User: The target is a putative pre-16S rRNA nuclease from Pseudomonadota.

Target sequence: MPEPAGTLLGIDFGLRTVGLAVGHHLTGSARPLEPIRYRDTDSLMEQLDDVLSQWRPALLVIGLPLGGDGDESDMSRRVRDFASRLAKRHDAIDIRFHDERLTSHAAAEHHASRRQQGRAKRRDAERLDSVAASLILESWMGEHP

Starting binder: QLTPQEKKLLQQGVFFFFEAKEELGRNGGFSPETREKLERFLEDAPDKPEFQEVAREIRELLRR

Predicted starting complex, target first:
Amino acid sequence: MPEPAGTLLGIDFGLRTVGLAVGHHLTGSARPLEPIRYRDTDSLMEQLDDVLSQWRPALLVIGLPLGGDGDESDMSRRVRDFASRLAKRHDAIDIRFHDERLTSHAAAEHHASRRQQGRAKRRDAERLDSVAASLILESWMGEHP
Amino acid sequence: QLTPQEKKLLQQGVFFFFEAKEELGRNGGFSPETREKLERFLEDAPDKPEFQEVAREIRELLRR
Repeated sequence: MPEPAGTLLGIDFGLRTVGLAVGHHLTGSARPLEPIRYRDTDSLMEQLDDVLSQWRPALLVIGLPLGGDGDESDMSRRVRDFASRLAKRHDAIDIRFHDERLTSHAAAEHHASRRQQGRAKRRDAERLDSVAASLILESWMGEHP
Repeated sequence: QLTPQEKKLLQQGVFFFFEAKEELGRNGGFSPETREKLERFLEDAPDKPEFQEVAREIRELLRR
């Protein structure tokens, strides 16, 4: 079943929690979703199956936490392994990496400004683990208009 | 080229679409209020490619 073009999913991979965000190429804006909390890889992949079935994104953007000098880190290697497992499980999905050092300074300032102005609700605070995913996705869309 | 008002409307349509998809995944369906917001966007959408892309996505959702 084809999904309409335009929905993108942002992913911030972590060892116990995966942050998620959805965005649309036409608006360049992303919003955080409920993060995934998991104990093992099988549990994570099952939960991601549900997310992908629900959102049917045209593209996944996964943050890549390289070291300050651009070299691989322990976490960046784990991200690449995660992406490889996901690609094998969902062989038609287009997966892109986004260097987290490229995350837009303006996007980070926008989120901080919203929190300062009291516009962030308690629900948004509970989705903090997914805010990084939304920043990653917005940064990627800004570089690929 | 979209006017500022058209950009706002497009952003609103995408926002309603994402809200509806979240509601569907959480509850197995979405409320009459959510359906009304989507239908209103379809009525108001200009005949421009950006709006027709989002409208197509919304129409597919409403068929479910």

Expert: The structures and binding changes discussed here are computational predictions, not experimental observations.

User: Round 1 makes V14I and K21Y in the binder's first helix. Val14 rests against target His24 and Thr27, while Lys21 hydrogen-bonds to target Gln54 and Trp55 and lies along the latter. Does the variant hold on more tightly?

Expert: Seemingly not; its predicted grip loosens sharply. Ile14 keeps valine's contacts. Tyr21 touches both of lysine's partners but loses the side-chain hydrogen bonds to their backbone. The ring may fit poorly, though either mutation could be responsible. The starting design remains the incumbent.

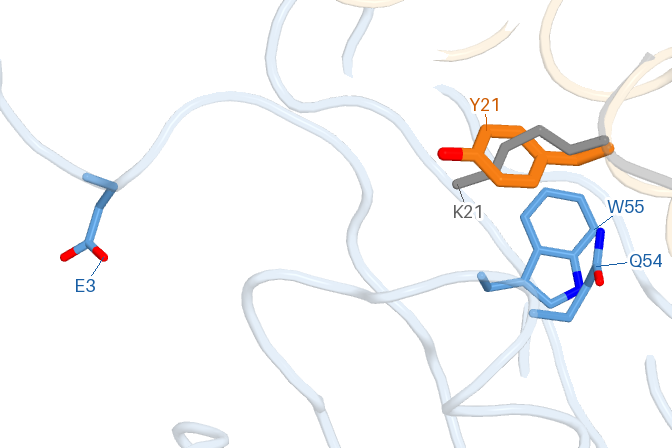
K21Y beside target Gln54 and Trp55, with the old side chain gray, the new one orange and target residues blue. The close-ups each come from a single predicted structure, whose polar contacts are dashed; the text counts only contacts that most of the models share.

User: Round 2 combines E19D and K21I, also in the first helix. Glu19 only grazes target Arg31, and Lys21 sits against target Gln54 and Trp55. Does it hold on as well as before?

Expert: Yes, and even better by prediction, so this becomes the incumbent. Asp19 forms a salt bridge with Arg31, and Ile21 nestles against Gln54 and Trp55, keeping its backbone hydrogen bond. Binder Glu57 and Arg64 also gain hydrogen bonds. A better-placed charge and a compact hydrophobic side chain may both help.

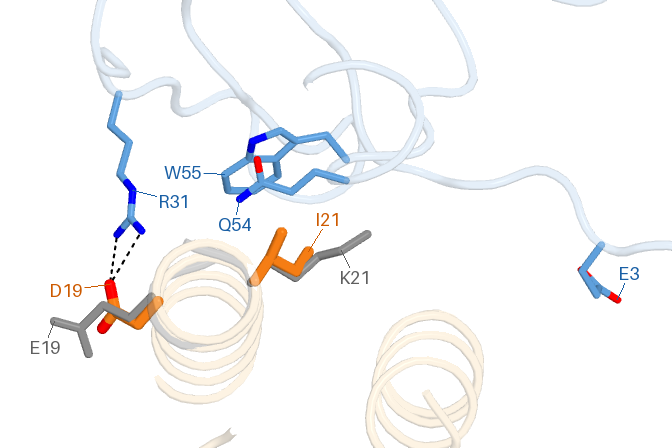
K21I and E19D with target Arg31, Gln54 and Trp55.

User: Round 3 tries F18P and E57A. Phe18, in the first helix, covers target Val22, Gly23, His24, Arg31 and Trp55. Glu57, in the third, hydrogen-bonds to target Gly6 and His24. Which binds more tightly, variant or incumbent?

Expert: The incumbent, by a wide predicted margin, and the variant cannot be placed reliably. Proline removes the ring and tends to disrupt helices, while alanine cannot make glutamate's side-chain bonds. Either could be costly.

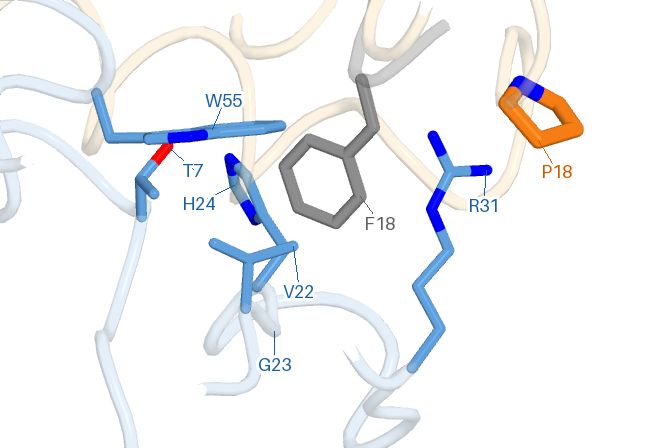
F18P overlaid on the earlier design's pose, with target Val22, His24, Arg31 and Trp55.

User: Round 4 brings D19E and I21A. Asp19 pairs with target Arg31, and Ile21 leans on target Gln54 and Trp55. Is binding predicted to strengthen or weaken?

Expert: It is predicted to weaken. Glu19 loses the salt bridge, and Ala21 no longer packs against Gln54. An acid's length seems to matter alongside its charge, and alanine probably covers too little surface.

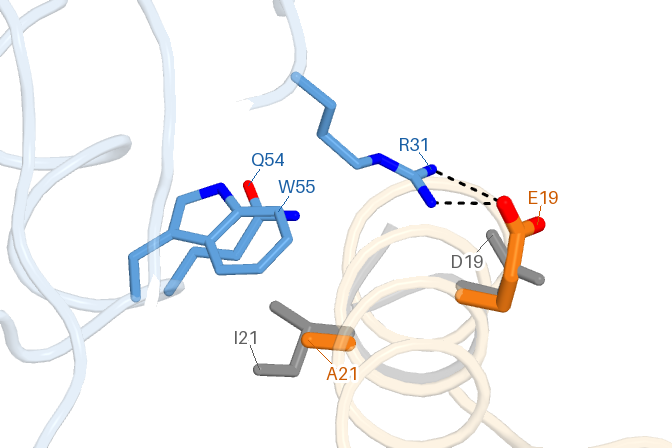
I21A and D19E with target Arg31, Gln54 and Trp55.

User: Round 5 pairs F15D in the first helix with E53Q in the third. Phe15 hardly reaches target Arg31, while Glu53 hydrogen-bonds to target His25 and touches His25 and Leu26. Does the grip tighten?

Expert: Seemingly yes; predicted binding improves, making this the new incumbent. Asp15 gains a salt bridge and a backbone hydrogen bond with Arg31, and binder Glu22 pairs with target Arg127. Gln53 keeps the His25 bond and Leu26 contact. Another acid plausibly suits this arginine-rich patch, though neither mutation is tested alone.

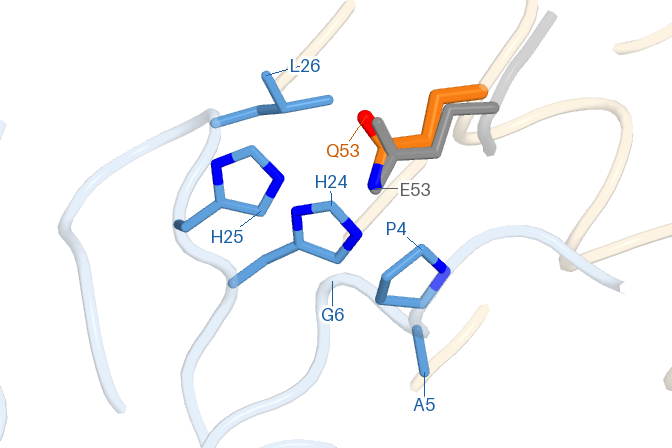
E53Q with target His24, His25 and Leu26.

User: Round 6 tries L10W and Q53M. Leu10, early in the first helix, touches target Thr27, and Gln53 meets target His25 and Leu26. Does it hold on as well?

Expert: No, it is predicted to hold far less well, with no dependable bound arrangement. Tryptophan may be too bulky here, and methionine lacks glutamine's hydrogen-bonding amide, but both explanations are guesses.

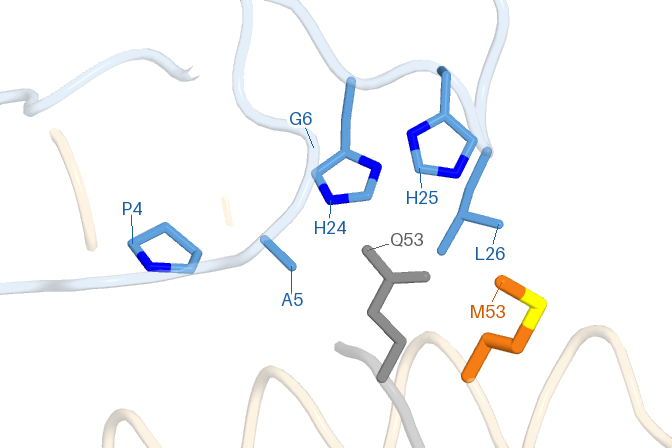
Q53M with target His24, His25 and Leu26.

User: Round 7 combines V14I and F18P. Val14 touches target His24 and Thr27, and Phe18 spans target Thr7, Val22, Gly23, His24, Arg31 and Trp55. Which binds more tightly?

Expert: The incumbent is predicted to, by far. Ile14 preserves its contacts, but Pro18 reaches only Arg31 and Trp55. Binder Leu10 leaves Thr27, and Asp15 loses its salt bridge. The missing ring and a strained helix are the likelier causes.

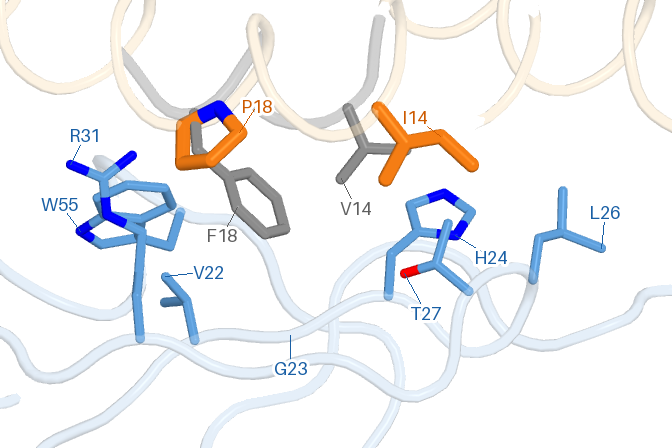
F18P and V14I with target Val22, His24, Thr27, Arg31 and Trp55.

User: Round 8 makes F18D and I21F. Phe18 and Ile21 both lie against target Trp55, with Phe18 also covering Val22 through His24. Stronger or weaker?

Expert: Much weaker, by prediction, and the variant's position is uncertain. Aspartate would bring charge onto a largely nonpolar patch. Phe21, like the earlier tyrosine, may also be too large.

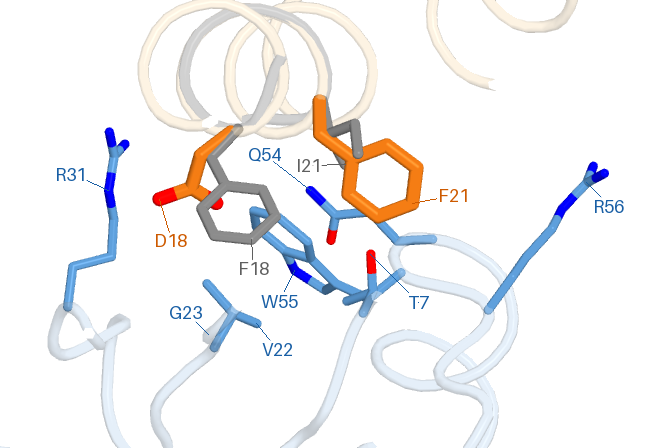
F18D and I21F overlaid on the earlier design's pose, with target Val22, Arg31, Gln54 and Trp55.

User: Round 9 tries F18E and D19R. Phe18 fills the patch around target Val22 and Trp55, and Asp19 now bridges target Arg31 and Arg123. Does it hold on more tightly?

Expert: Seemingly not; the predicted grip loosens. Glu18 pairs with Arg31 and still touches Val22 and Trp55, but Arg19 makes no salt bridge, and binder Asp15 and Glu22 each lose one. Arg19 probably repels the target's arginines, while glutamate covers less than the ring.

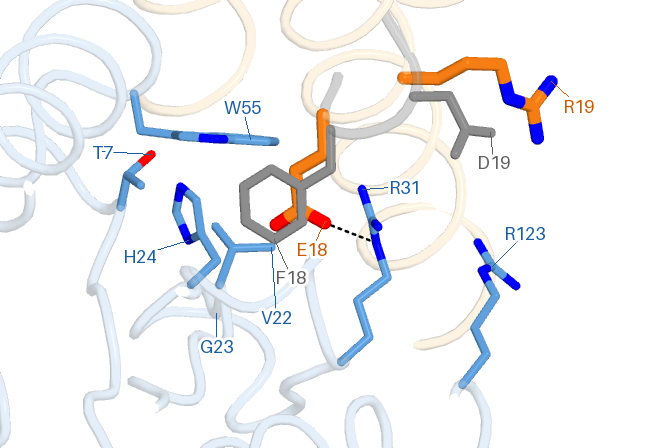
F18E and D19R with target Val22, Arg31, Trp55 and Arg123.

User: Round 10 makes Q53F and R64L. Gln53 contacts target His25 and Leu26. Arg64, at the binder's tip, hydrogen-bonds to target Gln54's backbone and lies against the similarly charged Arg56. Does it hold on as well?

Expert: Yes, about as well in the predictions, and the incumbent stays. Phe53 trades the hydrogen bond for packing against target Ala5, Gly6 and His24, keeping Leu26. Leu64 makes no lasting contact. Both positions may be tolerant, or a gain may offset a loss.

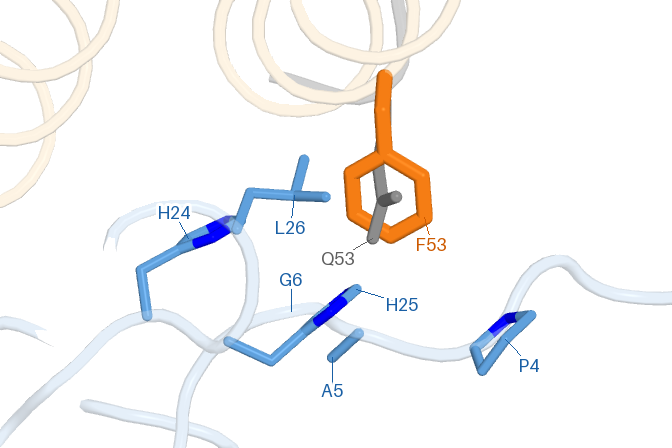
Q53F with target Ala5, Gly6, His24, His25 and Leu26.

User: Round 11 combines V14Q and Q53E. Val14 sits on target His24 and Thr27, and Gln53 on target His25 and Leu26. Which binds more tightly?

Expert: The incumbent, with a large predicted lead. Gln14 keeps valine's partners, but Glu53 lacks the His25 bond, and binder Phe18 loses His24. Since earlier incumbents carry Glu53, the longer, polar Gln14 may be the bigger problem.

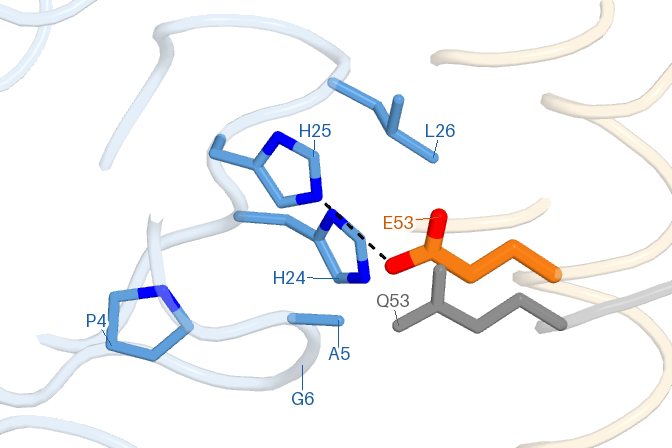
Q53E with target His24, His25 and Leu26.

User: Round 12 pairs F18I with D19R. Phe18 spreads from target Thr7 to Trp55, and Asp19 engages target Arg31 and Arg123. Does binding strengthen or weaken?

Expert: It is expected to weaken. Ile18 touches only Val22 and Trp55, and Arg19 forfeits both salt bridges. Binder Phe17 picks up His24, but Leu10, Gln11 and Asp15 lose contacts. Isoleucine seems an incomplete substitute for the ring, although the charge reversal could explain the decline too.

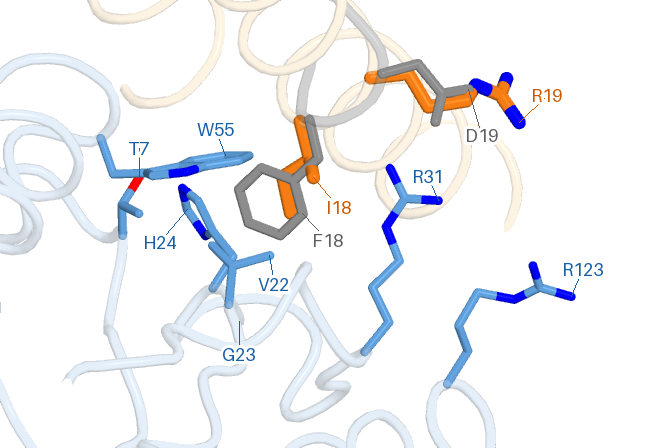
F18I and D19R with target Val22, Arg31, Trp55 and Arg123.

User: Round 13 brings I21V and E57K. Ile21 contacts target Gln54 and Trp55, and Glu57 hydrogen-bonds to target Gly6 and His24. Is the hold any tighter?

Expert: Seemingly not; it is predicted to loosen greatly. Val21 keeps isoleucine's contacts, whereas Lys57 loses both hydrogen bonds and touches only target Ala5. Binder Phe18 also loses His24, and Glu22 loses Arg127. That points tentatively to the charge reversal.

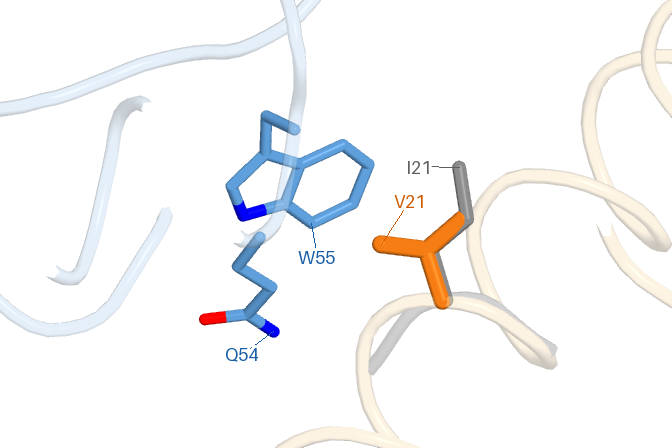
I21V with target Gln54 and Trp55.

User: Round 14 tries D19G and Q53M. Asp19 pairs with target Arg31 and Arg123, and Gln53 bonds to target His25. Does it hold on as well?

Expert: No, its modelled hold is weaker. Gly19 has no acid to offer and may loosen the helix; binder Asp15 and Glu22 lose salt bridges too. Met53 touches target Ala5 and Leu26. As Met53 allows a bound arrangement here, Trp10 looks the likelier culprit in round 6.

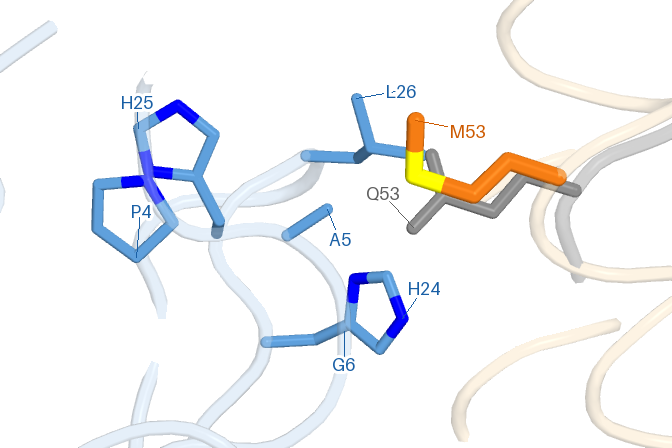
Q53M with target Ala5, His25 and Leu26.

User: Round 15 makes L10F and Q11N. Both original residues touch target Thr27, and Gln11 also hydrogen-bonds to target Ser29. Which binds more tightly?

Expert: The incumbent does, by prediction. Phe10 adds contact with target Leu26, but Asn11 loses the Ser29 bond and only brushes Thr27. The shorter amide probably cannot reach.

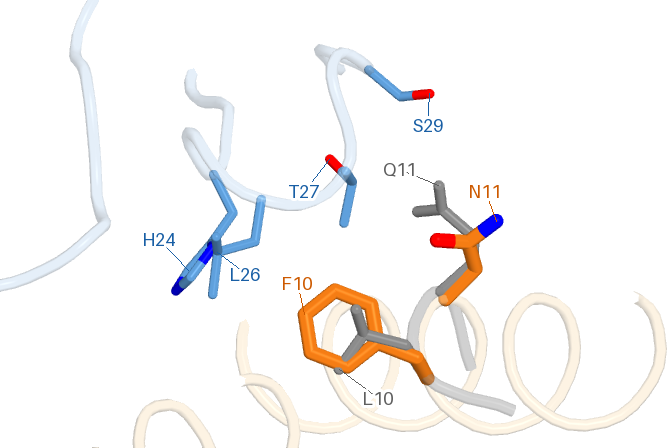
L10F and Q11N with target Leu26, Thr27 and Ser29.

User: Round 16 combines F18Y and E57I. Phe18 covers the patch including target Thr7, Gly23 and His24, and Glu57 bonds to target Gly6 and His24. Stronger or weaker?

Expert: Predicted binding is much weaker. Tyr18 hydrogen-bonds to Thr7 and Gly23's backbone but no longer packs against His24 or Arg31. Ile57 makes only glancing contacts, and binder Arg64 loses its partners. Losing Glu57's bonds may outweigh tyrosine's additions, or the hydroxyl may displace the ring.

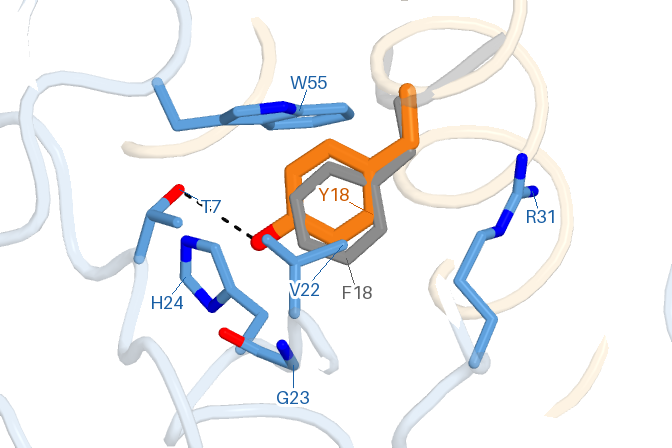
F18Y with target Thr7, Gly23, His24, Arg31 and Trp55.

User: Round 17 tries Q11E and F18K. Gln11 meets target Thr27 and Ser29, and Phe18 lies among target Val22, Arg31 and Trp55. Does it grip more tightly?

Expert: Seemingly not; the predicted grip is far looser, and no trustworthy placement emerges. Lysine would put positive charge beside Arg31 and remove the ring's packing. Glu11's share is unclear.

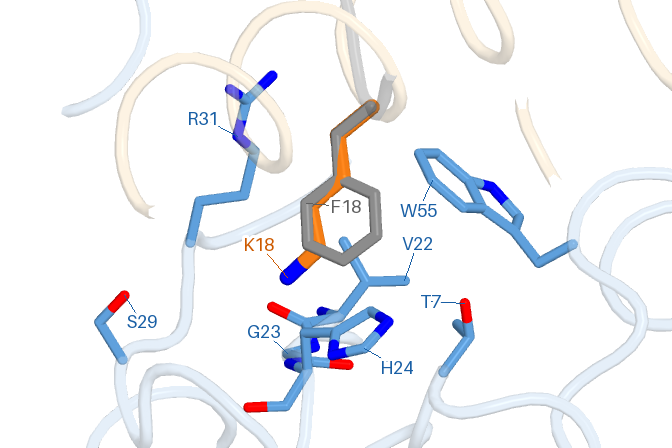
F18K overlaid on the earlier design's pose, with target Val22, Arg31 and Trp55.

User: Round 18 pairs D19Q with E50Y. Asp19 bridges target Arg31 and Arg123, while Glu50, in the third helix, touches target Leu26. Does it hold on as well?

Expert: No, it is expected to hold less well. Tyr50 keeps the Leu26 contact, but neutral Gln19 forms no salt bridge, and binder Asp15 and Glu22 each lose one. Asp19 seems to steady its acidic neighbours.

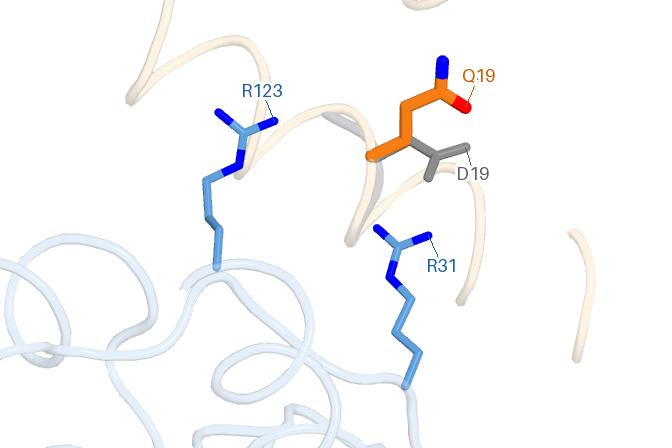
D19Q with target Arg31 and Arg123.

User: Round 19 makes D19R and E60K. Asp19 pairs with target Arg31 and Arg123, and Glu60, in the third helix, with target Arg56. Which binds more tightly?

Expert: The incumbent is predicted to. Neither new residue keeps a stable contact, and binder Asp15, Phe18 and Glu22 lose interactions too. Both mutations put positive charge opposite arginines, so repulsion is a plausible cause.

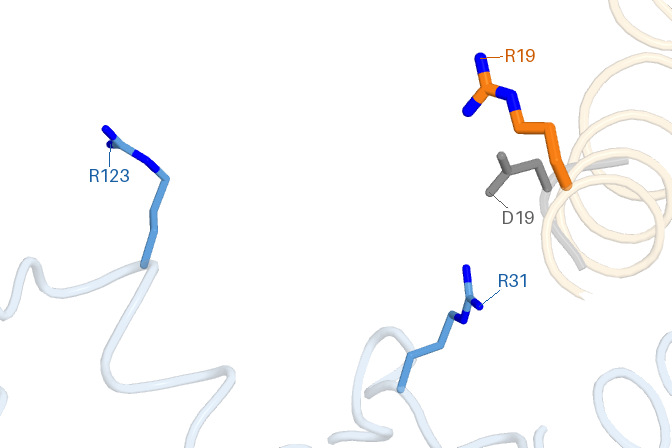
D19R with target Arg31 and Arg123.

User: Which design comes out best overall?

Expert: The round 5 design, carrying F15D, E19D, K21I and E53Q. It is predicted to bind far better than the start, with a confidently modelled interface.

Final sequence: QLTPQEKKLLQQGVDFFFDAIEELGRNGGFSPETREKLERFLEDAPDKPEFQQVAREIRELLRR

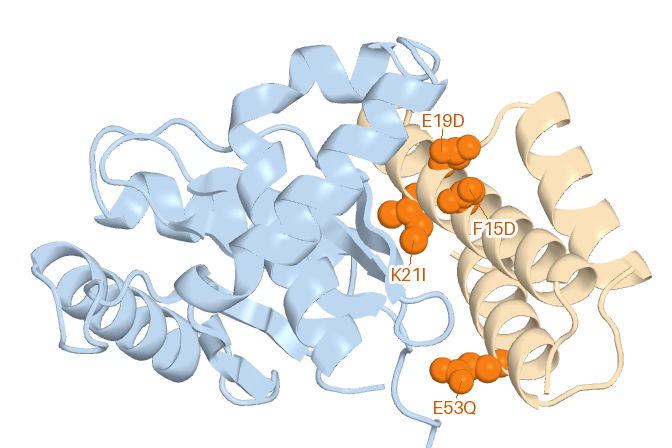
The final complex, with the target pale blue, the binder pale orange and side chains differing from the start as orange spheres.

User: What does this target want from a binder?

Expert: Because mutations come in pairs, individual preferences are inferred. The predictions favor a first helix with Phe18 covering the patch around target Val22 and Trp55, flanked by compact hydrophobic Val14 and Ile21. They favor acids facing the target's arginines: Asp15, Asp19 and Glu22 around Arg31, Arg123 and Arg127. Binder Leu10 and Gln11 extend the interface to target Thr27 and Ser29.

In the third helix, they favor Glu57 bonding to target Gly6 and His24, and Glu60 facing target Arg56, while binder positions 53 and 64 look more flexible. They argue against proline or charge at binder position 18, large rings at 10 and 21, a shorter amide at 11, and positive charge at 19, 57 or 60.